Target, immunity protein 50 of a polymorphic toxin system: MRLPLWPELTALYETPPDLSSCPLYYVHVDERDTSVTLGFETARLPDRPRAEWVGKRYDTVRFFVVFTGVDELRITGIAAEPPDARDRTVRVVVADTGRQQVSVAGESRSISFSAATSAVTRSRVYLQGSP

Starting minibinder, 94 residues: LRELIEEVRRAAESLGRTFPGVEVEVVVSGLSEDSPILLVVVRYVAADGKPRLYLHEPDMSRIGDRELAREELEETIEDLRELREEIEEAYRRR

Backbone model:
Amino acid sequence: MRLPLWPELTALYETPPDLSSCPLYYVHVDERDTSVTLGFETARLPDRPRAEWVGKRYDTVRFFVVFTGVDELRITGIAAEPPDARDRTVRVVVADTGRQQVSVAGESRSISFSAATSAVTRSRVYLQGSP
Amino acid sequence: LRELIEEVRRAAESLGRTFPGVEVEVVVSGLSEDSPILLVVVRYVAADGKPRLYLHEPDMSRIGDRELAREELEETIEDLRELREEIEEAYRRR
Repeated sequence: MRLPLWPELTALYETPPDLSSCPLYYVHVDERDTSVTLGFETARLPDRPRAEWVGKRYDTVRFFVVFTGVDELRITGIAAEPPDARDRTVRVVVADTGRQQVSVAGESRSISFSAATSAVTRSRVYLQGSP
Repeated sequence: LRELIEEVRRAAESLGRTFPGVEVEVVVSGLSEDSPILLVVVRYVAADGKPRLYLHEPDMSRIGDRELAREELEETIEDLRELREEIEEAYRRR
């Protein structure tokens, strides 16, 4: 089993967060562009913060993973129930073909697809503990 | 923001009412102001005969500023406008 390596995350962390442990707060699927974008957050603070973050108060890092060349997209459970929880587990595995197999497993809804590649973009920091 | 959410709902649901074979689901949940949920799903058949999916769960959380939430909703509205044009083209090619 192989996990993808994302330079953006390896630049920030000695051991990048497992996506399955990161809350998923954003989903955008658009087969017009054969793309899926997933937005994640983590309470794990970076080992190597970006220069522009030094001195800022924050407790959360957010980033997007953009998957492109998407194929075999399946969604189940959408029509039956509204989404009422964000307890979703995202798993990404690099197959022998080099394609990335992605699953988003939720209690009432699941999404799965195959992607040619992915990239982490738009990493940002937030302070959630302050209104 | 509520007005934009209603605009999203109307635009998406209009697709399902106007075009046979287009399936639309819109979910709006305001369980708390800290973590509102909007989900838009559109399933349609493109001009090439292939089924396609649009699904967008915009970031409605308090983490971004209110202006970012507005931008997400406006992006969704524009996406729906573009989808309508694609679906109309597919029906003309019938």

The site centers on a target strand running from Y25 to D30, which pairs through backbone hydrogen bonds with binder strand 3. Binder helix 2 lies against target Y26, H28 and R32, while strands 1 and 2 face the target loop spanning I78 to P83. All structures and outcomes here come from computed predictions, not from measurements of affinity. Each trial mutates the incumbent, the best design so far, and is compared with it.

Problem 1. What does L39Q, in binder strand 2, do to predicted binding?

Solution. It makes no real difference, so the starting design stays. Leucine only grazes target R109, and glutamine merely brushes that residue and the nearby loop.

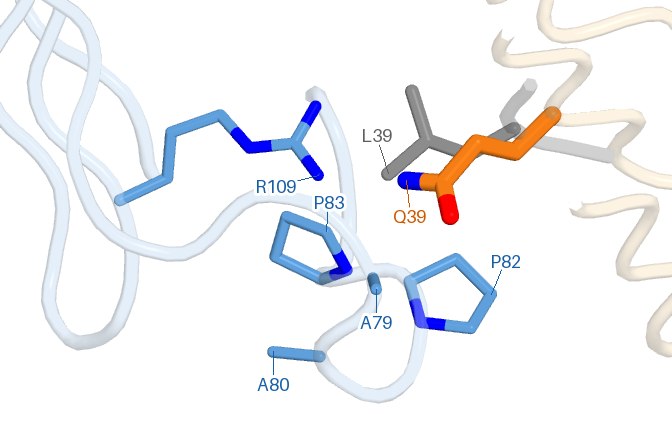
L39Q near target A79, A80, P82 and R109, with the old side chain gray, the new one orange and target residues blue. Dashes in these pictures mark polar contacts in a single prediction; the description keeps to bonds found in a majority of the models.

Problem 2. How does E57M, in strand 3, compare?

Solution. It scores level with the incumbent and is dropped. Methionine keeps the backbone hydrogen bond to target V27 and trades the salt bridge with target R88 for packing against V27. Gains and losses may cancel.

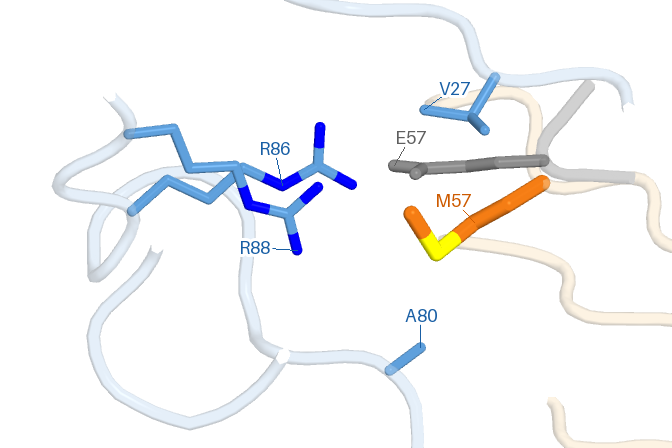
E57M beside target V27 and R88.

Problem 3. S29I puts a larger, nonpolar side chain on strand 1. What follows?

Solution. The calculation has no preference, and serine stays. A glancing contact with target P83 gives way to packing against P82, which evidently adds little.

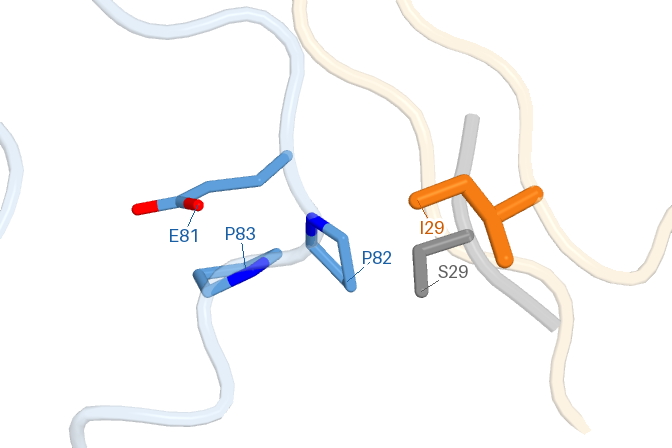
S29I with target E81, P82 and P83.

Problem 4. How does I37L, in strand 2, fare?

Solution. Predicted binding is about the same, so isoleucine remains. It rests against target P83, whereas leucine only skims P82 and P83, suggesting that close packing here matters little.

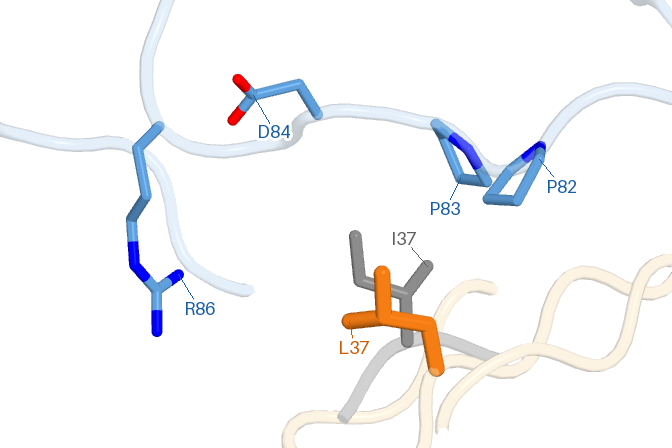
I37L near target P82, P83 and D84.

Problem 5. What is the effect of R43H, also in strand 2?

Solution. The variant is predicted to bind more weakly and is rejected. Arginine makes only slight contact with target I75, and histidine makes no lasting contact. So small a difference does not explain the result.

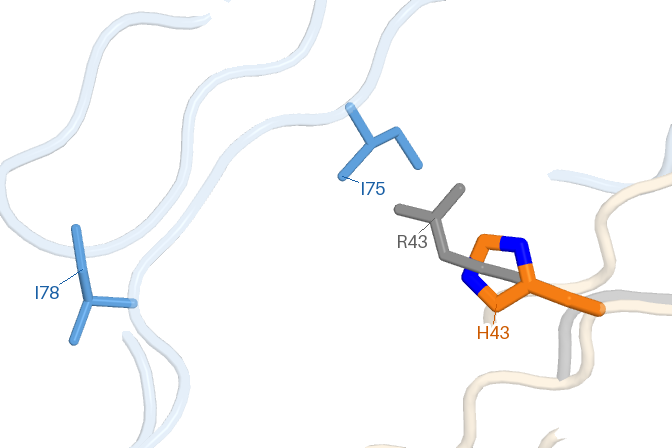
R43H with target I75 and I78.

Problem 6. V27P in strand 1 comes with L83F in helix 2. How does the pair score?

Solution. It scores below the incumbent, and neither mutation is kept. Valine has no persistent target contact, and proline just reaches target E81 and P82. Phenylalanine lies against target R32 as leucine does. Proline lacks a backbone NH and may disturb the binder's sheet, but the two effects cannot be separated.

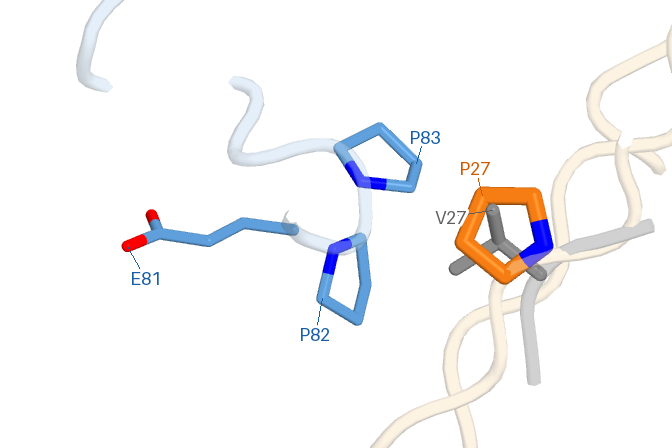
V27P near target E81, P82 and P83.

Problem 7. What happens with Y54A, in strand 3?

Solution. It is strongly disfavored by the calculation and is discarded. Tyrosine lies across target H28 and D30, and with alanine the complex cannot be modelled reliably. The broad ring probably helps hold the paired strands together in a way a methyl group cannot.

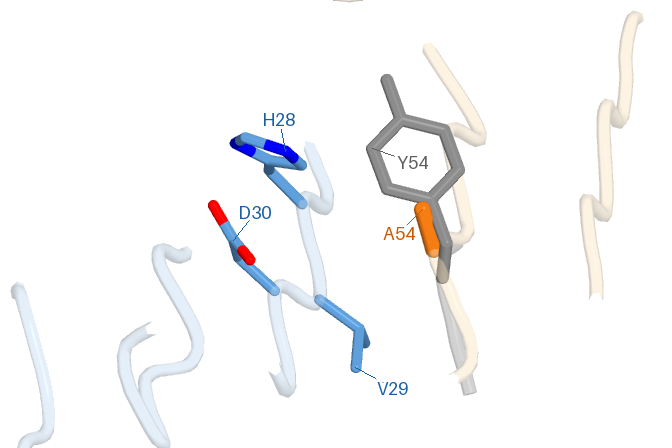
Y54A opposite target H28, V29 and D30.

Problem 8. Where does E72Y, in helix 2, rank?

Solution. It is predicted to bind more tightly and becomes the incumbent. Glutamate contacts only target Y26, while tyrosine packs against Y25, Y26 and F64. This aromatic patch probably suits an uncharged side chain better than a carboxylate. Nearby, binder R62 gains a salt bridge with target E41, while binder D59 loses one with target R62.

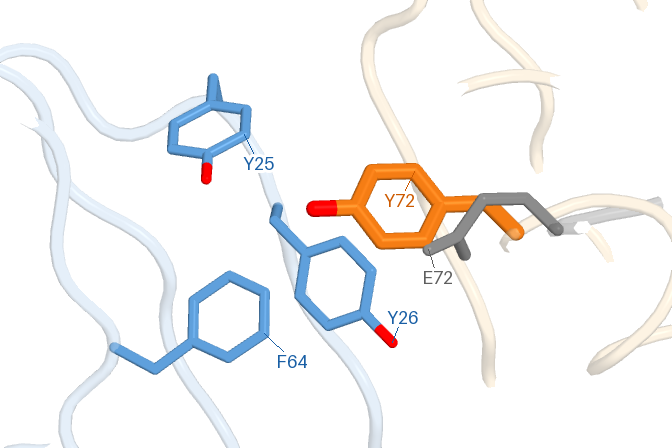
E72Y with target Y25, Y26 and F64.

Problem 9. D59Y places a tyrosine in the loop after strand 3. What is the outcome?

Solution. The score hardly moves, and aspartate is retained. Both residues pack against target Y25 and share a backbone hydrogen bond with it. The ring also reaches target A85, without evident benefit.

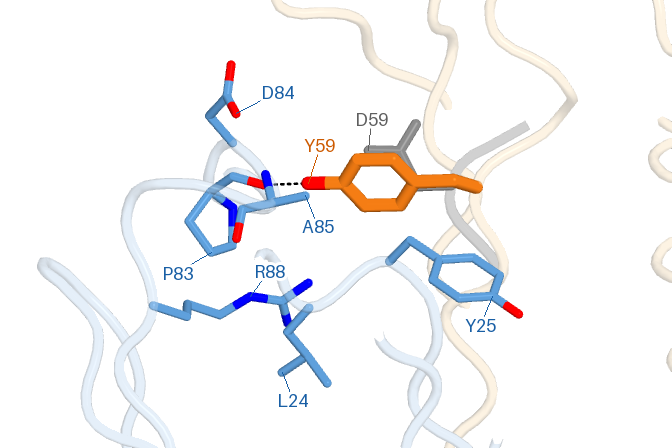
D59Y near target Y25 and A85.

Problem 10. What does the calculation make of V27W, in strand 1?

Solution. It is neither favored nor disfavored, so it is set aside. In the incumbent, valine now touches target A80. Tryptophan lies against E81 and P82 instead, apparently exchanging one loop contact for another.

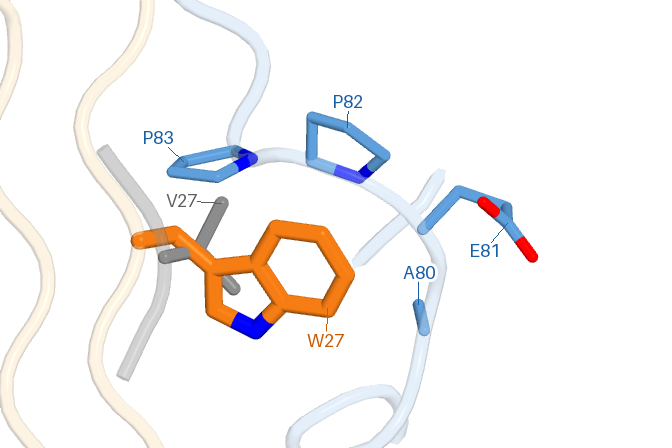
V27W beside target A80, E81 and P82.

Problem 11. And V27R, at the same position?

Solution. This mutation is predicted to strengthen binding and is carried forward. In place of valine's contact with target A80, arginine packs against A79 and hydrogen-bonds to the backbone of I78, A79 and A80. Its guanidinium group suits backbone carbonyls, which seems to outweigh the nearby positive charge of target R109.

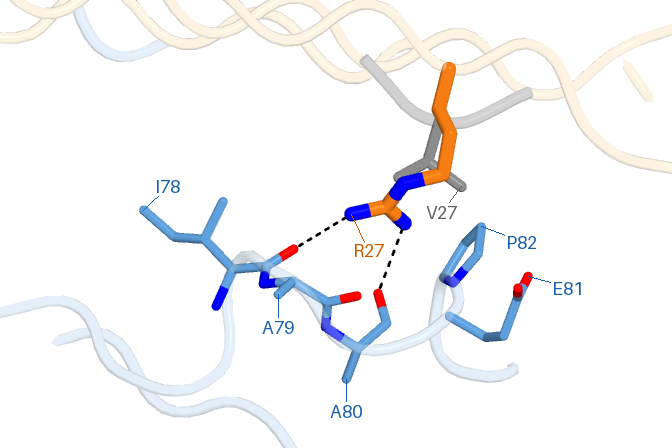
V27R with the target loop from I78 to P82.

Problem 12. H56V in strand 3 is combined with Y72L in helix 2. How do they compare with the incumbent?

Solution. They score above it, and both are kept. Valine loses histidine's hydrogen bond to target Y26 but still packs against Y26 and H28. Leucine preserves tyrosine's contacts with target Y26 and F64. The binder loop from I63 to D65 also gains contacts with target R62 and Y126. Smaller side chains may let the binder settle differently, though neither mutation can be credited alone.

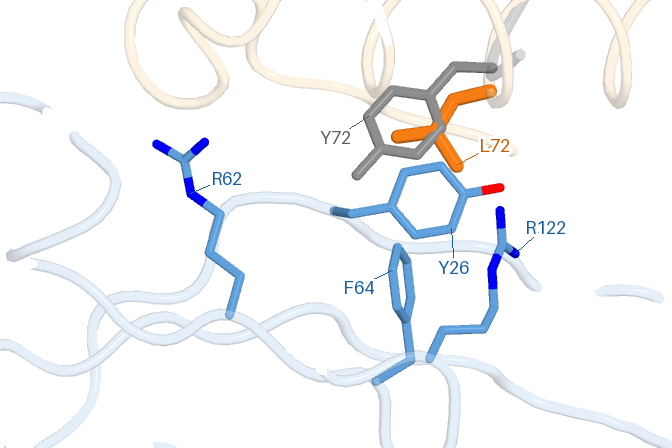
Y72L among target Y26, R62, F64 and R122.

Problem 13. What results from L53E with E57Q, both in strand 3?

Solution. The pair is predicted to weaken binding and is rejected. Backbone pairing survives, but binder position 53 stops packing against target E31 and brings a negative charge near it. Glutamine replaces salt bridges to target R88 and R109 with a hydrogen bond to R109. Binder R27 also loses its hydrogen bonds to the target loop. Either mutation could be responsible, although E57M removed the same charge without cost in the starting design.

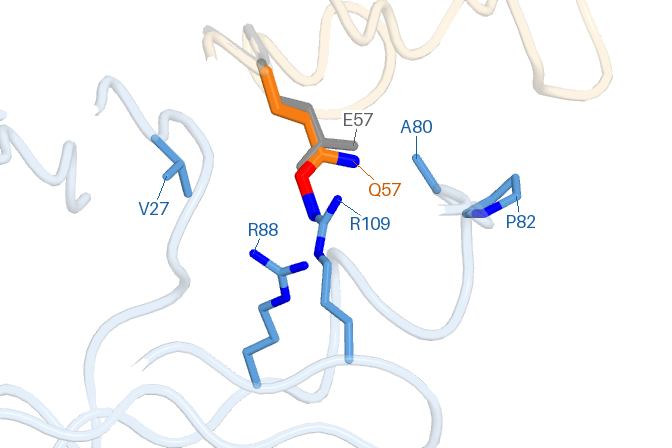
E57Q near target V27, R88 and R109.

Problem 14. How does the loop mutation I63V score?

Solution. It roughly ties with the incumbent, which stays. Valine keeps both the packing against target Y25 and the backbone hydrogen bond to target R62, so isoleucine's extra carbon appears dispensable.

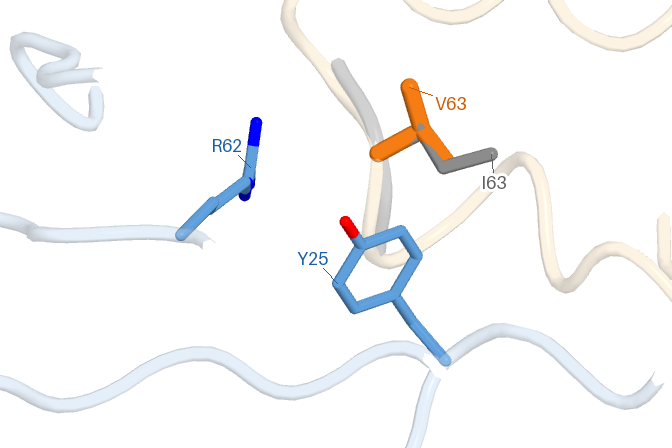
I63V beside target Y25 and R62.

Problem 15. What does D59M do in the same loop?

Solution. Computed binding is essentially unchanged, and the mutation is dropped. Methionine holds target Y25 as aspartate does and adds contacts with D84 and A85. As with D59Y, the backbone interaction may matter more than the side chain.

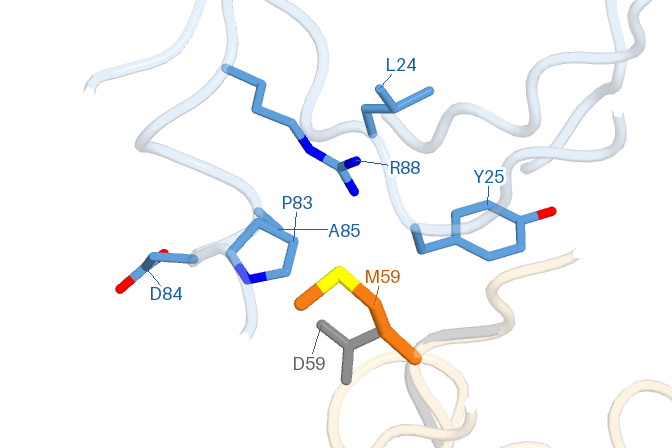
D59M with target Y25, D84 and A85.

Problem 16. L39I in strand 2 accompanies P51E in strand 3. What is their joint effect?

Solution. They score on a par with the incumbent, and neither is adopted. Leucine's faint contact with target I78 becomes isoleucine's packing against P82, while binder R27 loses its hydrogen bond to target A80. Binder position 51 only grazes target E31 either way.

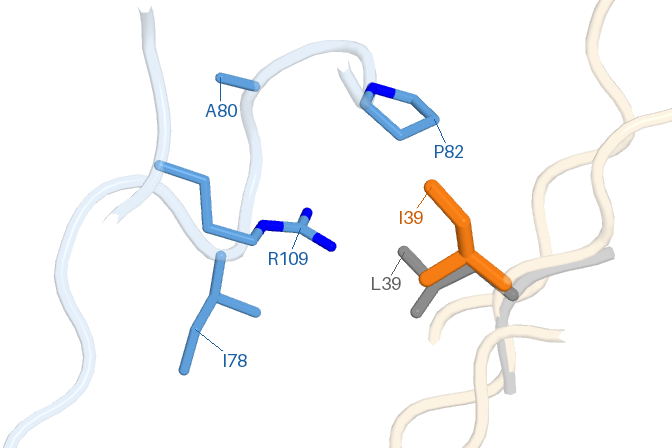
L39I near target I78, A80 and P82.

Problem 17. How does L31H, in the loop after strand 1, fare?

Solution. The calculation is indifferent, and leucine stays. Neither side chain makes sustained contact with the target.

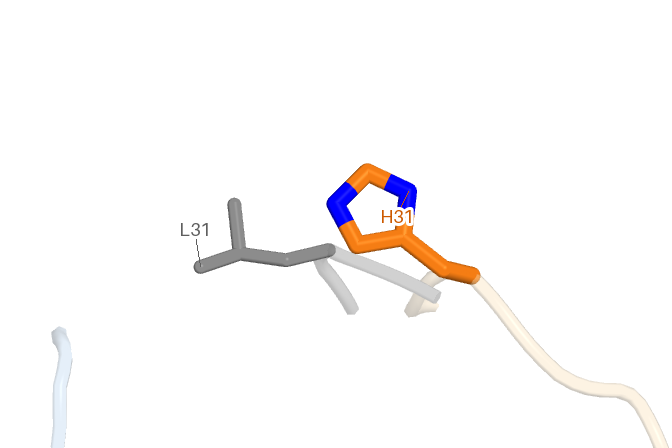
L31H, with the old binder laid onto the new pose and no target residue close enough to draw.

Problem 18. What is predicted for V56A, in strand 3?

Solution. Binding is expected to be much the same, so valine remains. Alanine gives up packing against target Y26 and H28, but binder L53 and L55 gain contacts with target V29 and V27, respectively, which may compensate.

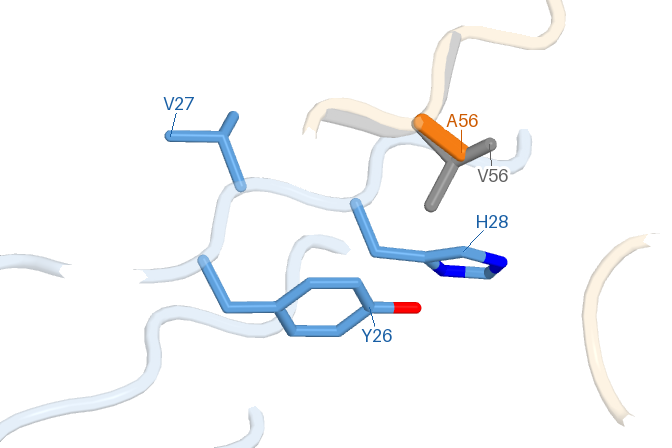
V56A opposite target Y26, V27 and H28.

The best design overall carries V27R, H56V and E72L, the last reached by way of tyrosine. It scores far above the start, and its interface is predicted with confidence.

Its sequence: LRELIEEVRRAAESLGRTFPGVEVEVRVSGLSEDSPILLVVVRYVAADGKPRLYLVEPDMSRIGDRELARELLEETIEDLRELREEIEEAYRRR

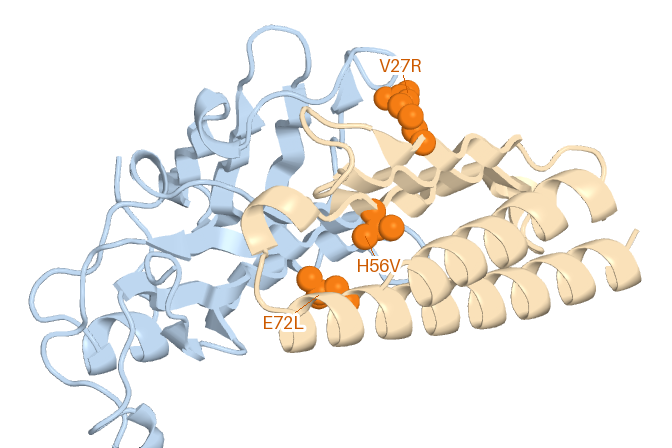
The final complex, with the target pale blue, the binder pale orange and side chains that differ from the start as orange spheres.

Against this target, the predictions favor a binder whose strand 3 and following loop pair with the backbone of target Y25, V27, V29 and E31. Binder Y54 should keep its ring over target H28 and D30. Position 72 does well with an uncharged side chain against target Y26 and F64, and best as leucine alongside a small nonpolar residue at 56. At binder position 27, arginine's hydrogen bonds to the target loop are favored, while tryptophan's bulk brings no gain. Acidic residues on helix 2 also meet target R32, R122 and R124 in the model, though no trial tests those salt bridges.

The predictions argue against Y54A above all, and also against R43H and the pairs V27P with L83F and L53E with E57Q. Extra packing against target P82 to A85, from binder positions 29, 39 or 59, offers no clear predicted advantage.